Interviewer: The target is a head-tail adaptor protein from Nitrobacteraceae: MRAGDLDRTIRIERATTTPNELGVPHAAWALVATMRAQVLQFATDDREGERGHTTDQTITFRTRWIDGVDLSNRVVYQDQPFTIRQIKEIGRRVGLDIVCERVGP

The starting binder is a nanobody, numbered sequentially: QVQLQESGGGLVQPGGSLRLSCAASGFRFINYLDSWVRQAPGEGREWVSTIFALNGEKYYADSVKGRFTIARDNVKNTLYLLMDSLKSDDTAVYYCARIDAVYDNVVYWGQGTQVTVSS

In silico complex, binder last:
């Protein structure tokens, strides 16, 4: 992994719980880290025929290694949140491949 | 499709108990909050209880604290509300709701189940 290949920026966030304006608990997200990343894979799949559809975005981000990232975090890229599906460590704490997905309207 | 299905409502005498269930299907995420919300005739919706799936934290409205218990079975992807010491004021349609924590803005609602507490 070369430093010049990390040409994008992502935010890694963790969930916290906060009440909304009606007092009902909902999730809020706190920043864990802002990371430089390389996009290794990006695919968009628009599913038509099912009303309420659905754009599946799959992106893999390669970053430098950071401790404490797991499947409970989310990634925000270009102001869009993504679910973390898998985290792959590269080398001995050299980097991470973060496999992300977004399914939404 | 994401779907929630409530069950377990019915007619019960004051002081009685019921267990509501909400079966969830079509979800592909782990960071969510599950809630029970109820609506009495002619009134707005009232929040009852919430569980945060990630850490298991449970929250209750003051009106039900000590009488109701929220729980999840993660293997069955099913939300429960155990209602004890029921009062006539608990008569309502009870809805389950799931909030997708990752996407910030998506709440999924069930169709509701009627609970009637009648003396």
């Amino acid at each position: 992994m070369r430093a010049g290949d990390l040409d994008r920026t992502i935010r890694i966030e963790r969930a916290t719980t906060t009440p909304n304006e009606l007092g009902v608990p909902h999730a809020a997200w706190a920043l864990v880290a802002t990371m430089r990343a390389q996009v290794l894979q990006f695919a968009t799949d628009d599913r038509e025929g099912e009303r309420g559809h659905t754009t599946d975005q799959t992106i893999t981000f390669r970053t430098r290694w950071i401790d404490g990232v797991d499947l409970s975090n989310r990634v925000v890229y270009q102001d869009q949140p993504f679910t973390i599906r898998q985290i792959k460590e590269i080398g001995r704490r050299v980097g991470l491949d973060i496999v992300c997905e977004r399914v939404g309207p | 499709q994401v779907q929630l299905q409530e069950s377990g409502g019915g007619l019960v005498q004051p002081g009685g108990s019921l267990r509501l269930s909400c079966a969830a299907s079509g979800f592909r995420f782990i960071n969510y909050l599950d809630s029970w919300v109820r609506q009495a005739p002619g009134e707005g919706r009232e929040w009852v209880s919430t569980i945060f799936a990630l850490n298991g934290e449970k929250y209750y409205a003051d009106s039900v604290k000590g009488r109701f218990t929220i729980a999840r079975d993660n293997v069955k992807n099913t939300l429960y509300l155990l209602m004890d010491s029921l009062k006539s004021d608990d008569t309502a349609v009870y809805y389950c709701a799931r909030i997708d924590a990752v996407y910030d803005n998506v709440v999924y609602w069930g169709q509701g189940t009627q609970v009637t507490v009648s003396s």

Designer: Every structure and outcome here is predicted, and none is measured.

Interviewer: Does the binder's Thr50→Val variant lose predicted affinity for the target?

Designer: Yes, predicted affinity is lost. Thr50, in CDR2, rests against target Pro25, and with valine the binder has no reliable placement. The side chains are similar in size, so the hydroxyl may matter, though the contacts don't show how.

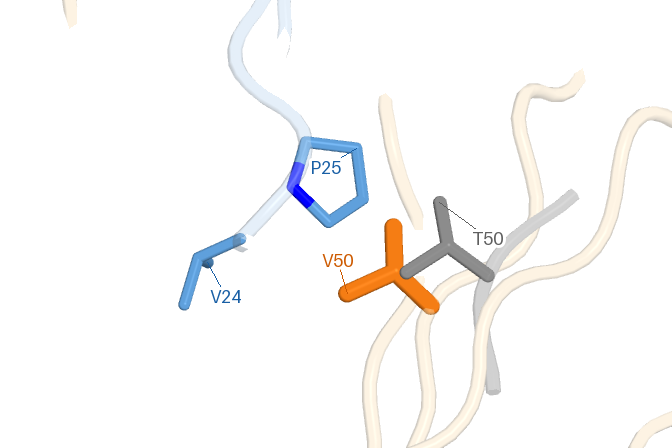
Thr50→Val near target Val24 and Pro25, with the old side chain gray, the new one orange and target residues blue. The close-ups each come from a single predicted structure, whose polar contacts are dashed; the discussion ignores those that don't recur across predictions.

Interviewer: Is binding gained or reduced with Tyr59→Gln?

Designer: Neither; it's predicted to be about the same. The CDR2 tyrosine lies against target Thr17 and Pro25, whereas glutamine only grazes Thr17. The binder shifts, losing the hydrogen bond from its Asn31 to the target's Ser72 backbone and gaining one from its Asn105 to the target's Ala27 backbone, which may compensate. The starting sequence remains the working design.

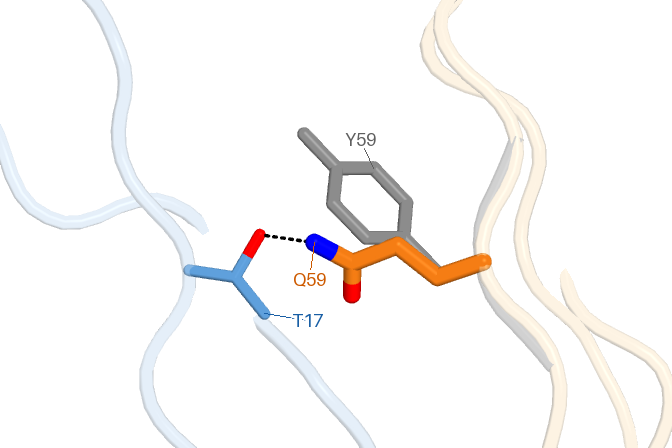
Tyr59→Gln near target Thr17, with the old binder laid onto the new pose.

Interviewer: Asp104→Ile: keep or toss, binding-wise?

Designer: Toss; predicted binding worsens. Asp104, in CDR3, only brushes target Trp29, yet isoleucine leaves the pose uncertain. That faint contact doesn't explain the loss, but the position may need a negative charge.

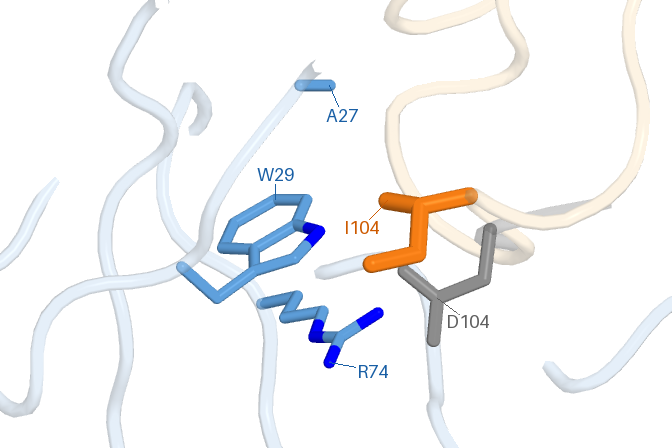
Asp104→Ile near target Ala27, Trp29 and Arg74.

Interviewer: True or false: Asn31→Glu would cost the binder some binding.

Designer: True, modelled binding is lost. Asn31, in CDR1, touches target Trp29 and Ser72 and hydrogen-bonds to that serine's backbone. Glutamate gives no dependable complex, perhaps because its side chain is longer, charged and unable to donate a hydrogen bond.

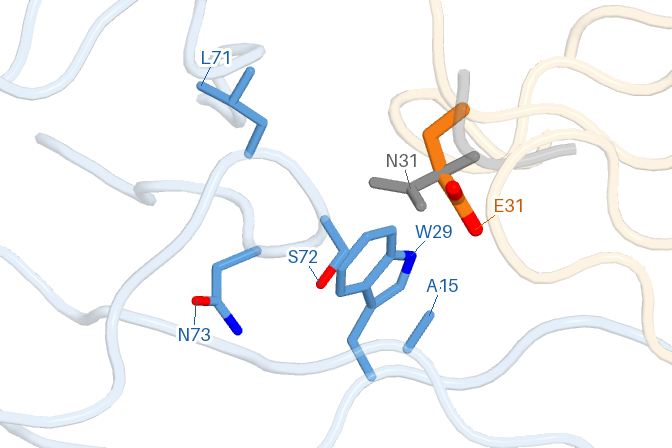
Asn31→Glu near target Trp29, Leu71 and Ser72.

Interviewer: What would you expect from Ala101→Trp?

Designer: Expect weaker binding, likely. Ala101, in CDR3, hydrogen-bonds through its backbone to target Trp29. With tryptophan no clear pose emerges; its bulk may prevent that close backbone approach.

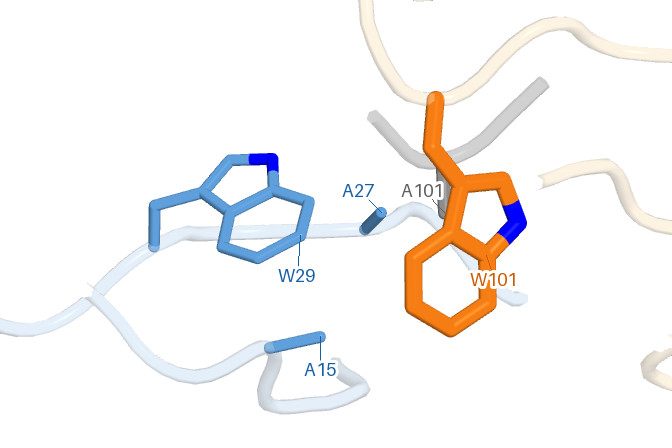
Ala101→Trp near target Ala15, Ala27 and Trp29.

Interviewer: What is the impact of Phe52→Met on binding strength?

Designer: Predicted strength decreases. The CDR2 phenylalanine sits against target Ala15, while the methionine design can't be placed with confidence. A flexible, unbranched chain may support this surface less well.

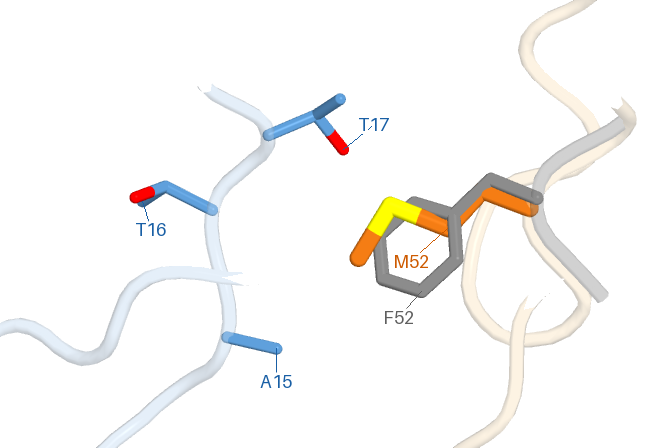
Phe52→Met near target Ala15, Thr16 and Thr17.

Interviewer: Does the Ile99→Val/Ala101→Glu design lose affinity?

Designer: Yes, computed affinity falls. In CDR3, Ile99 skims target Pro25 and the Ala101 backbone bonds to target Trp29. With both replaced, the binding mode is unresolved. Crowding at position 101 is again plausible, but neither replacement is isolated.

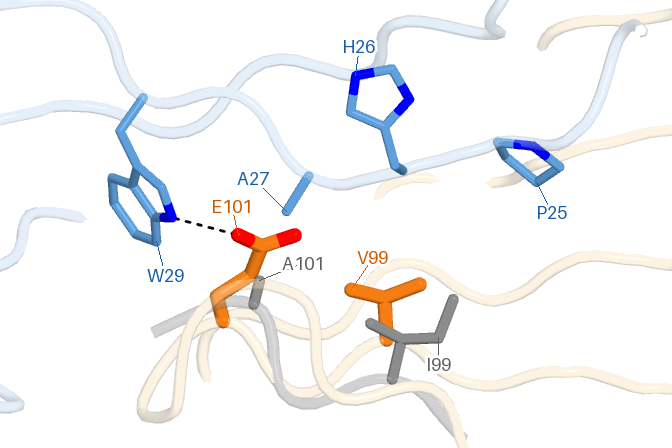
Ile99→Val/Ala101→Glu near target Pro25, His26, Ala27 and Trp29.

Interviewer: Is binding gained or reduced with Leu33→Tyr?

Designer: Gained, in the prediction. The CDR1 leucine lies across target Pro25, His26 and Ala27. Tyrosine keeps the latter two and hydrogen-bonds to the Ala27 backbone, while binder Phe52 moves from target Ala15 to Thr17 and Pro25. A ring with a polar tip seems to suit this strand, which offers both packing surface and polar atoms. Tyr33 enters the working design.

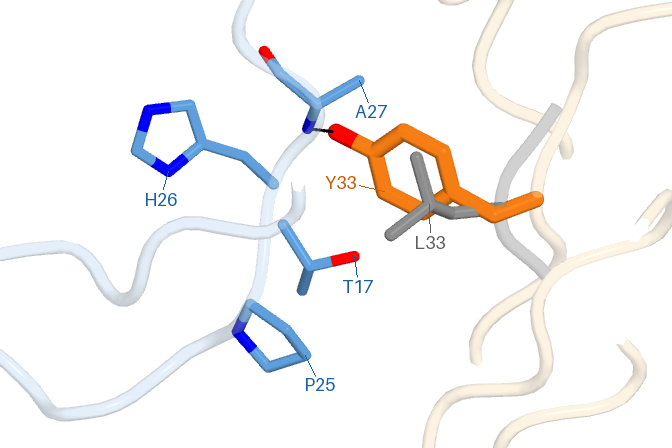
Leu33→Tyr near target Thr17, Pro25, His26 and Ala27.

Interviewer: Leu54→Asp: keep or toss?

Designer: Toss; predicted binding worsens sharply. Leu54, in CDR2, leans on target Ser72, and aspartate yields no trustworthy pose. Stripping water from a carboxylate is costly, which may make it a poor substitute for leucine here.

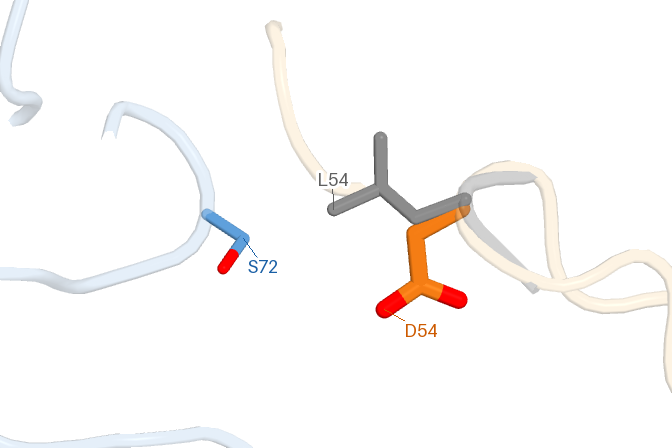
Leu54→Asp near target Ser72, with the variant laid onto the earlier design's pose.

Interviewer: True or false: Val102→Thr/Asp104→Gly would cost some binding.

Designer: True, much of the predicted binding is lost. In the working design's CDR3, Val102 contacts target Trp29 and Arg74 and bonds to that arginine through its backbone, while Asp104 now forms a salt bridge with it. The variant has no settled placement. Threonine adds polarity, and glycine removes the charge and may loosen the loop; either could be responsible.

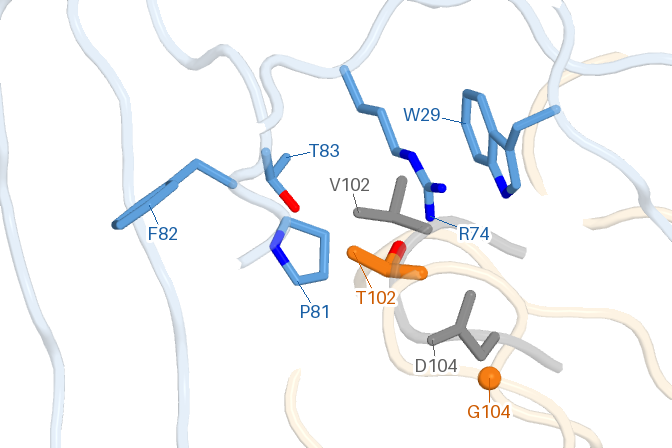
Val102→Thr/Asp104→Gly near target Trp29, Arg74 and Pro81.

Interviewer: What would you expect from Arg28→Glu/Tyr33→Trp?

Designer: Expect much weaker binding, with no convincing pose. Arg28, in CDR1, forms salt bridges with target Asp56 and Glu101, although target Arg47 and Arg85 are also close. Glutamate could repel those acids, while tryptophan lacks the hydroxyl of binder Tyr33, which bonds to the target's Ala27 backbone. Their effects can't be separated.

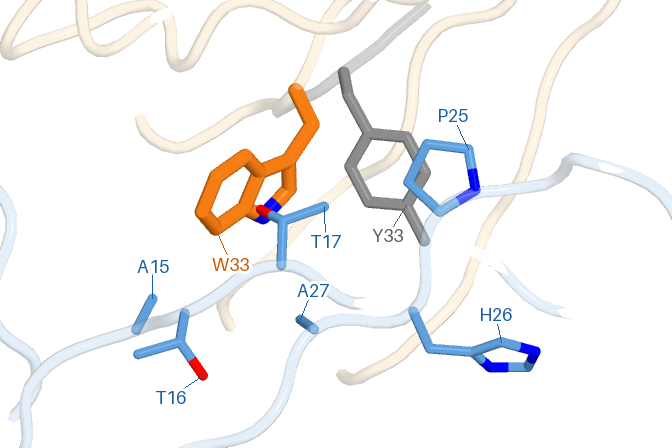
Tyr33→Trp near target Thr17, Pro25, His26 and Ala27.

Interviewer: How does Tyr33→Arg/Tyr103→Ser affect binding strength?

Designer: Computed strength drops steeply, and the complex becomes uncertain. Tyr103, in CDR3, lies against target Pro81 and Arg102 and hydrogen-bonds to target Thr83 and the backbones of Glu101 and Val103. Serine is probably too short to span those partners, but losing the binder's Tyr33 ring from target His26 and Ala27 could also contribute.

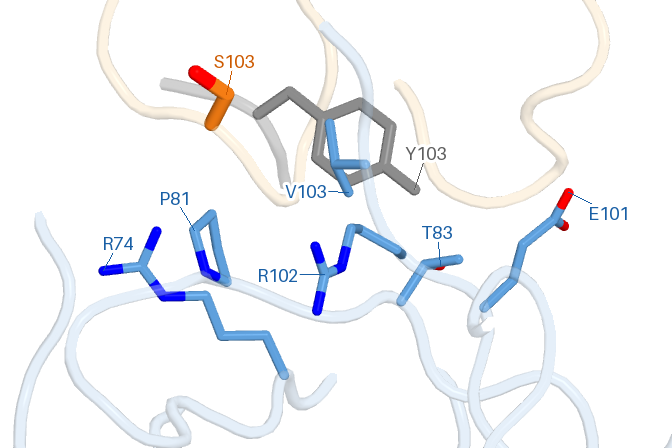
Tyr103→Ser near target Pro81, Thr83, Glu101, Arg102 and Val103.

Interviewer: Does the Tyr33→Leu/Val102→Met design lose affinity?

Designer: Yes, predicted affinity is lost. Leucine regains target Pro25 but gives up the hydrogen bond to Ala27. Methionine touches target Arg74, Pro81 and Phe82, without valine's Trp29 contact or backbone bond to Arg74. Undoing the helpful tyrosine may account for the decline, so methionine's own effect is unclear.

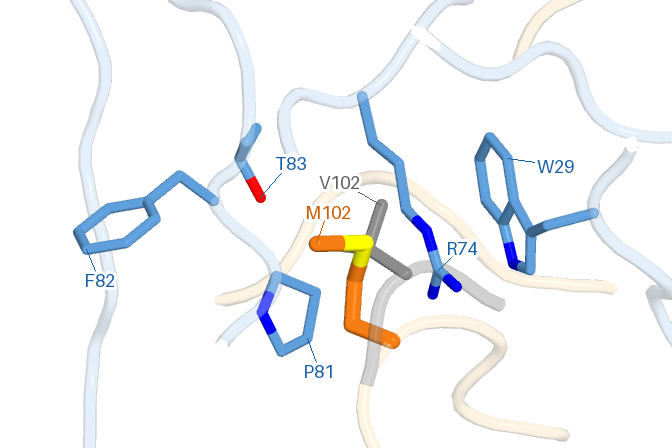
Val102→Met near target Trp29, Arg74, Pro81 and Phe82.

Interviewer: Is binding gained or reduced with Phe52→Leu?

Designer: Gained, as modelled. Phenylalanine covers target Thr17 and Pro25, whereas leucine hardly reaches Thr17. The benefit may come through binder Tyr33, which now settles against both residues and trades its hydrogen bond to the target's Ala27 backbone for one to Thr17. Leu52 joins the working design.

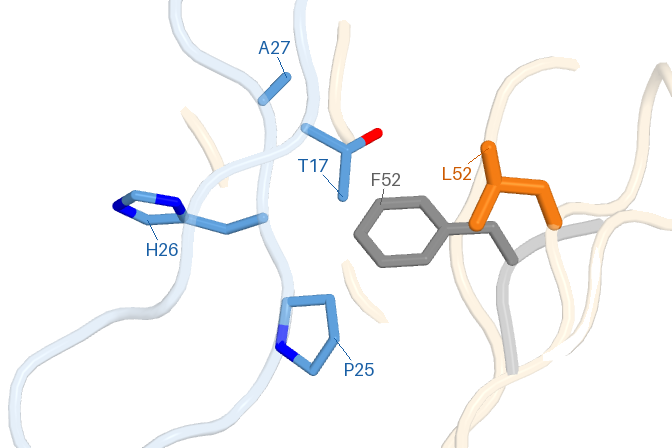
Phe52→Leu near target Thr17, Pro25, His26 and Ala27.

Interviewer: Arg28→Lys: keep or toss?

Designer: Toss; predicted binding is far worse. Here the arginine forms a salt bridge with target Asp56, touches target Val103 and bonds through its backbone to target Arg85. Lysine keeps the charge but gives no reliable pose, suggesting that arginine's reach or its broad, flat guanidinium group matters.

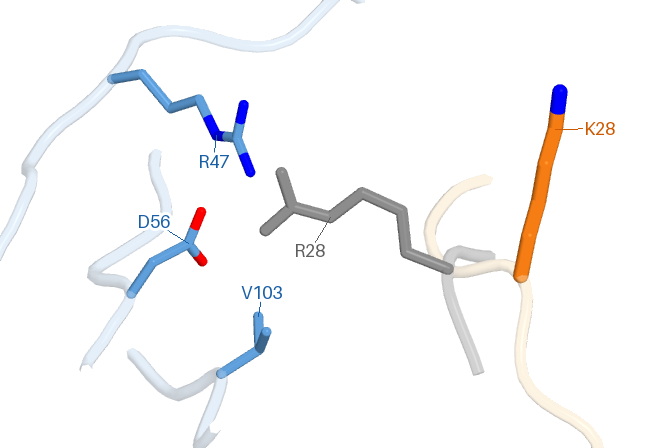
Arg28→Lys near target Arg47, Asp56 and Val103.

Interviewer: True or false: Asp104→Asn would cost some binding.

Designer: True, and the predicted loss is large. The aspartate pairs with target Arg74, and with asparagine the binder's position is unresolved. Because the shape hardly changes, the missing negative charge is the likely cause.

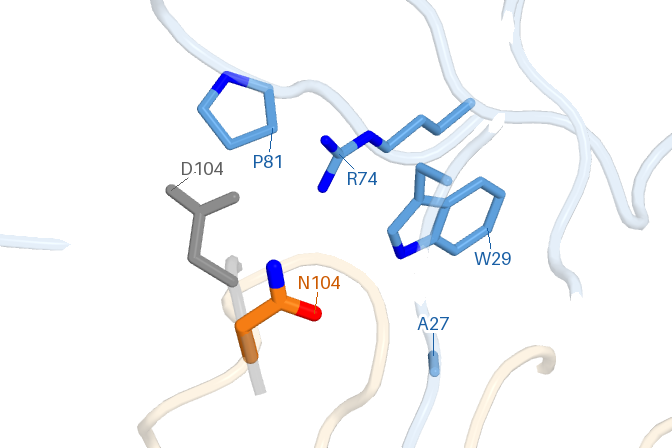
Asp104→Asn near target Ala27, Trp29, Arg74 and Pro81.

Interviewer: What would you expect from Leu52→Trp/Asp104→Asn?

Designer: Expect much weaker binding. Tryptophan exchanges leucine's glancing contact with target Thr17 for packing against Ala15. Asparagine, lacking the salt bridge to target Arg74, sits by target His26 and Ala27 and bonds to the latter's backbone. Binder Val102 also loses its packing against that arginine. Since Asp104→Asn is so damaging alone, it could explain this result.

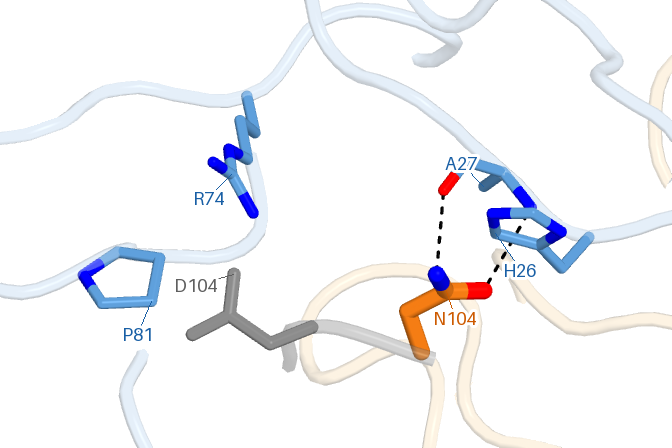
Asp104→Asn near target His26, Ala27, Arg74 and Pro81.

Interviewer: What is the impact of Leu52→Trp/Asn55→Lys?

Designer: Predicted binding strength increases greatly. In CDR2, leucine only skims target Thr17 and Asn55 has no steady partner. Now tryptophan spans target Ala15 and Ser72, and lysine also rests on Ser72. Elsewhere, binder Val2 gains target Pro105 and binder Arg28 and Phe29 engage target Gly104, although binder Tyr33 and Tyr59 leave target Pro25. The larger side chains may fill space and reseat the binder, but neither earns the credit alone. Both are carried forward.

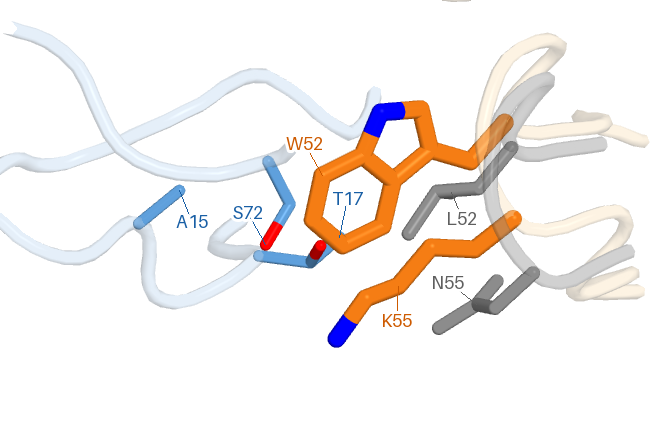
Leu52→Trp/Asn55→Lys near target Ala15, Thr17 and Ser72.

Interviewer: Which design is best overall?

Designer: The one with Leu33→Tyr/Phe52→Trp/Asn55→Lys relative to the start. It is predicted to bind far better, with a confidently modelled interface.

Its sequence is: QVQLQESGGGLVQPGGSLRLSCAASGFRFINYYDSWVRQAPGEGREWVSTIWALKGEKYYADSVKGRFTIARDNVKNTLYLLMDSLKSDDTAVYYCARIDAVYDNVVYWGQGTQVTVSS

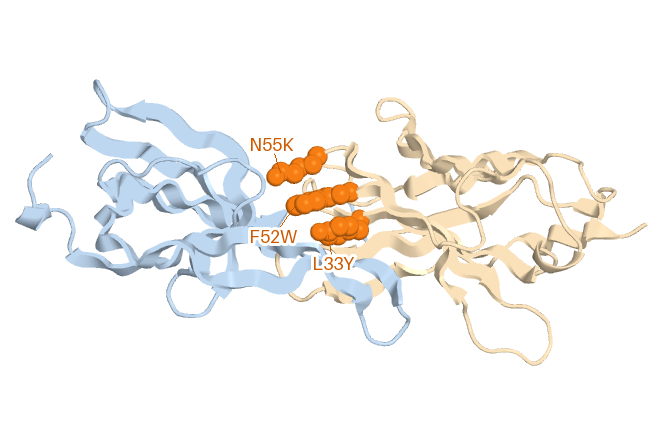
The whole final complex, with the target pale blue, the binder pale orange and the side chains that differ from the start as orange spheres.

Interviewer: What does this target want from a binder?

Designer: The predictions favor two specific charges on the binder: arginine at 28 facing target Asp56, and aspartate at 104, which pairs with target Arg74 in earlier working designs, though that bridge isn't evident in the final one. Even lysine and asparagine, respectively, are poor substitutes.

They also favor tyrosine at binder position 33, packing and hydrogen-bonding around target Thr17, His26 and Ala27. In CDR2, they prefer threonine at 50 against target Pro25, and tryptophan at 52 together with lysine at 55, alongside Leu54, around target Ala15 and Ser72. CDR3 appears best served by a small residue at 101, valine at 102 and tyrosine at 103, although the evidence for the last two comes from paired replacements.

Binder position 59 tolerates glutamine. The predictions argue against glutamate at 31, methionine at 52, aspartate at 54, bulk at 101 and a neutral residue at 104.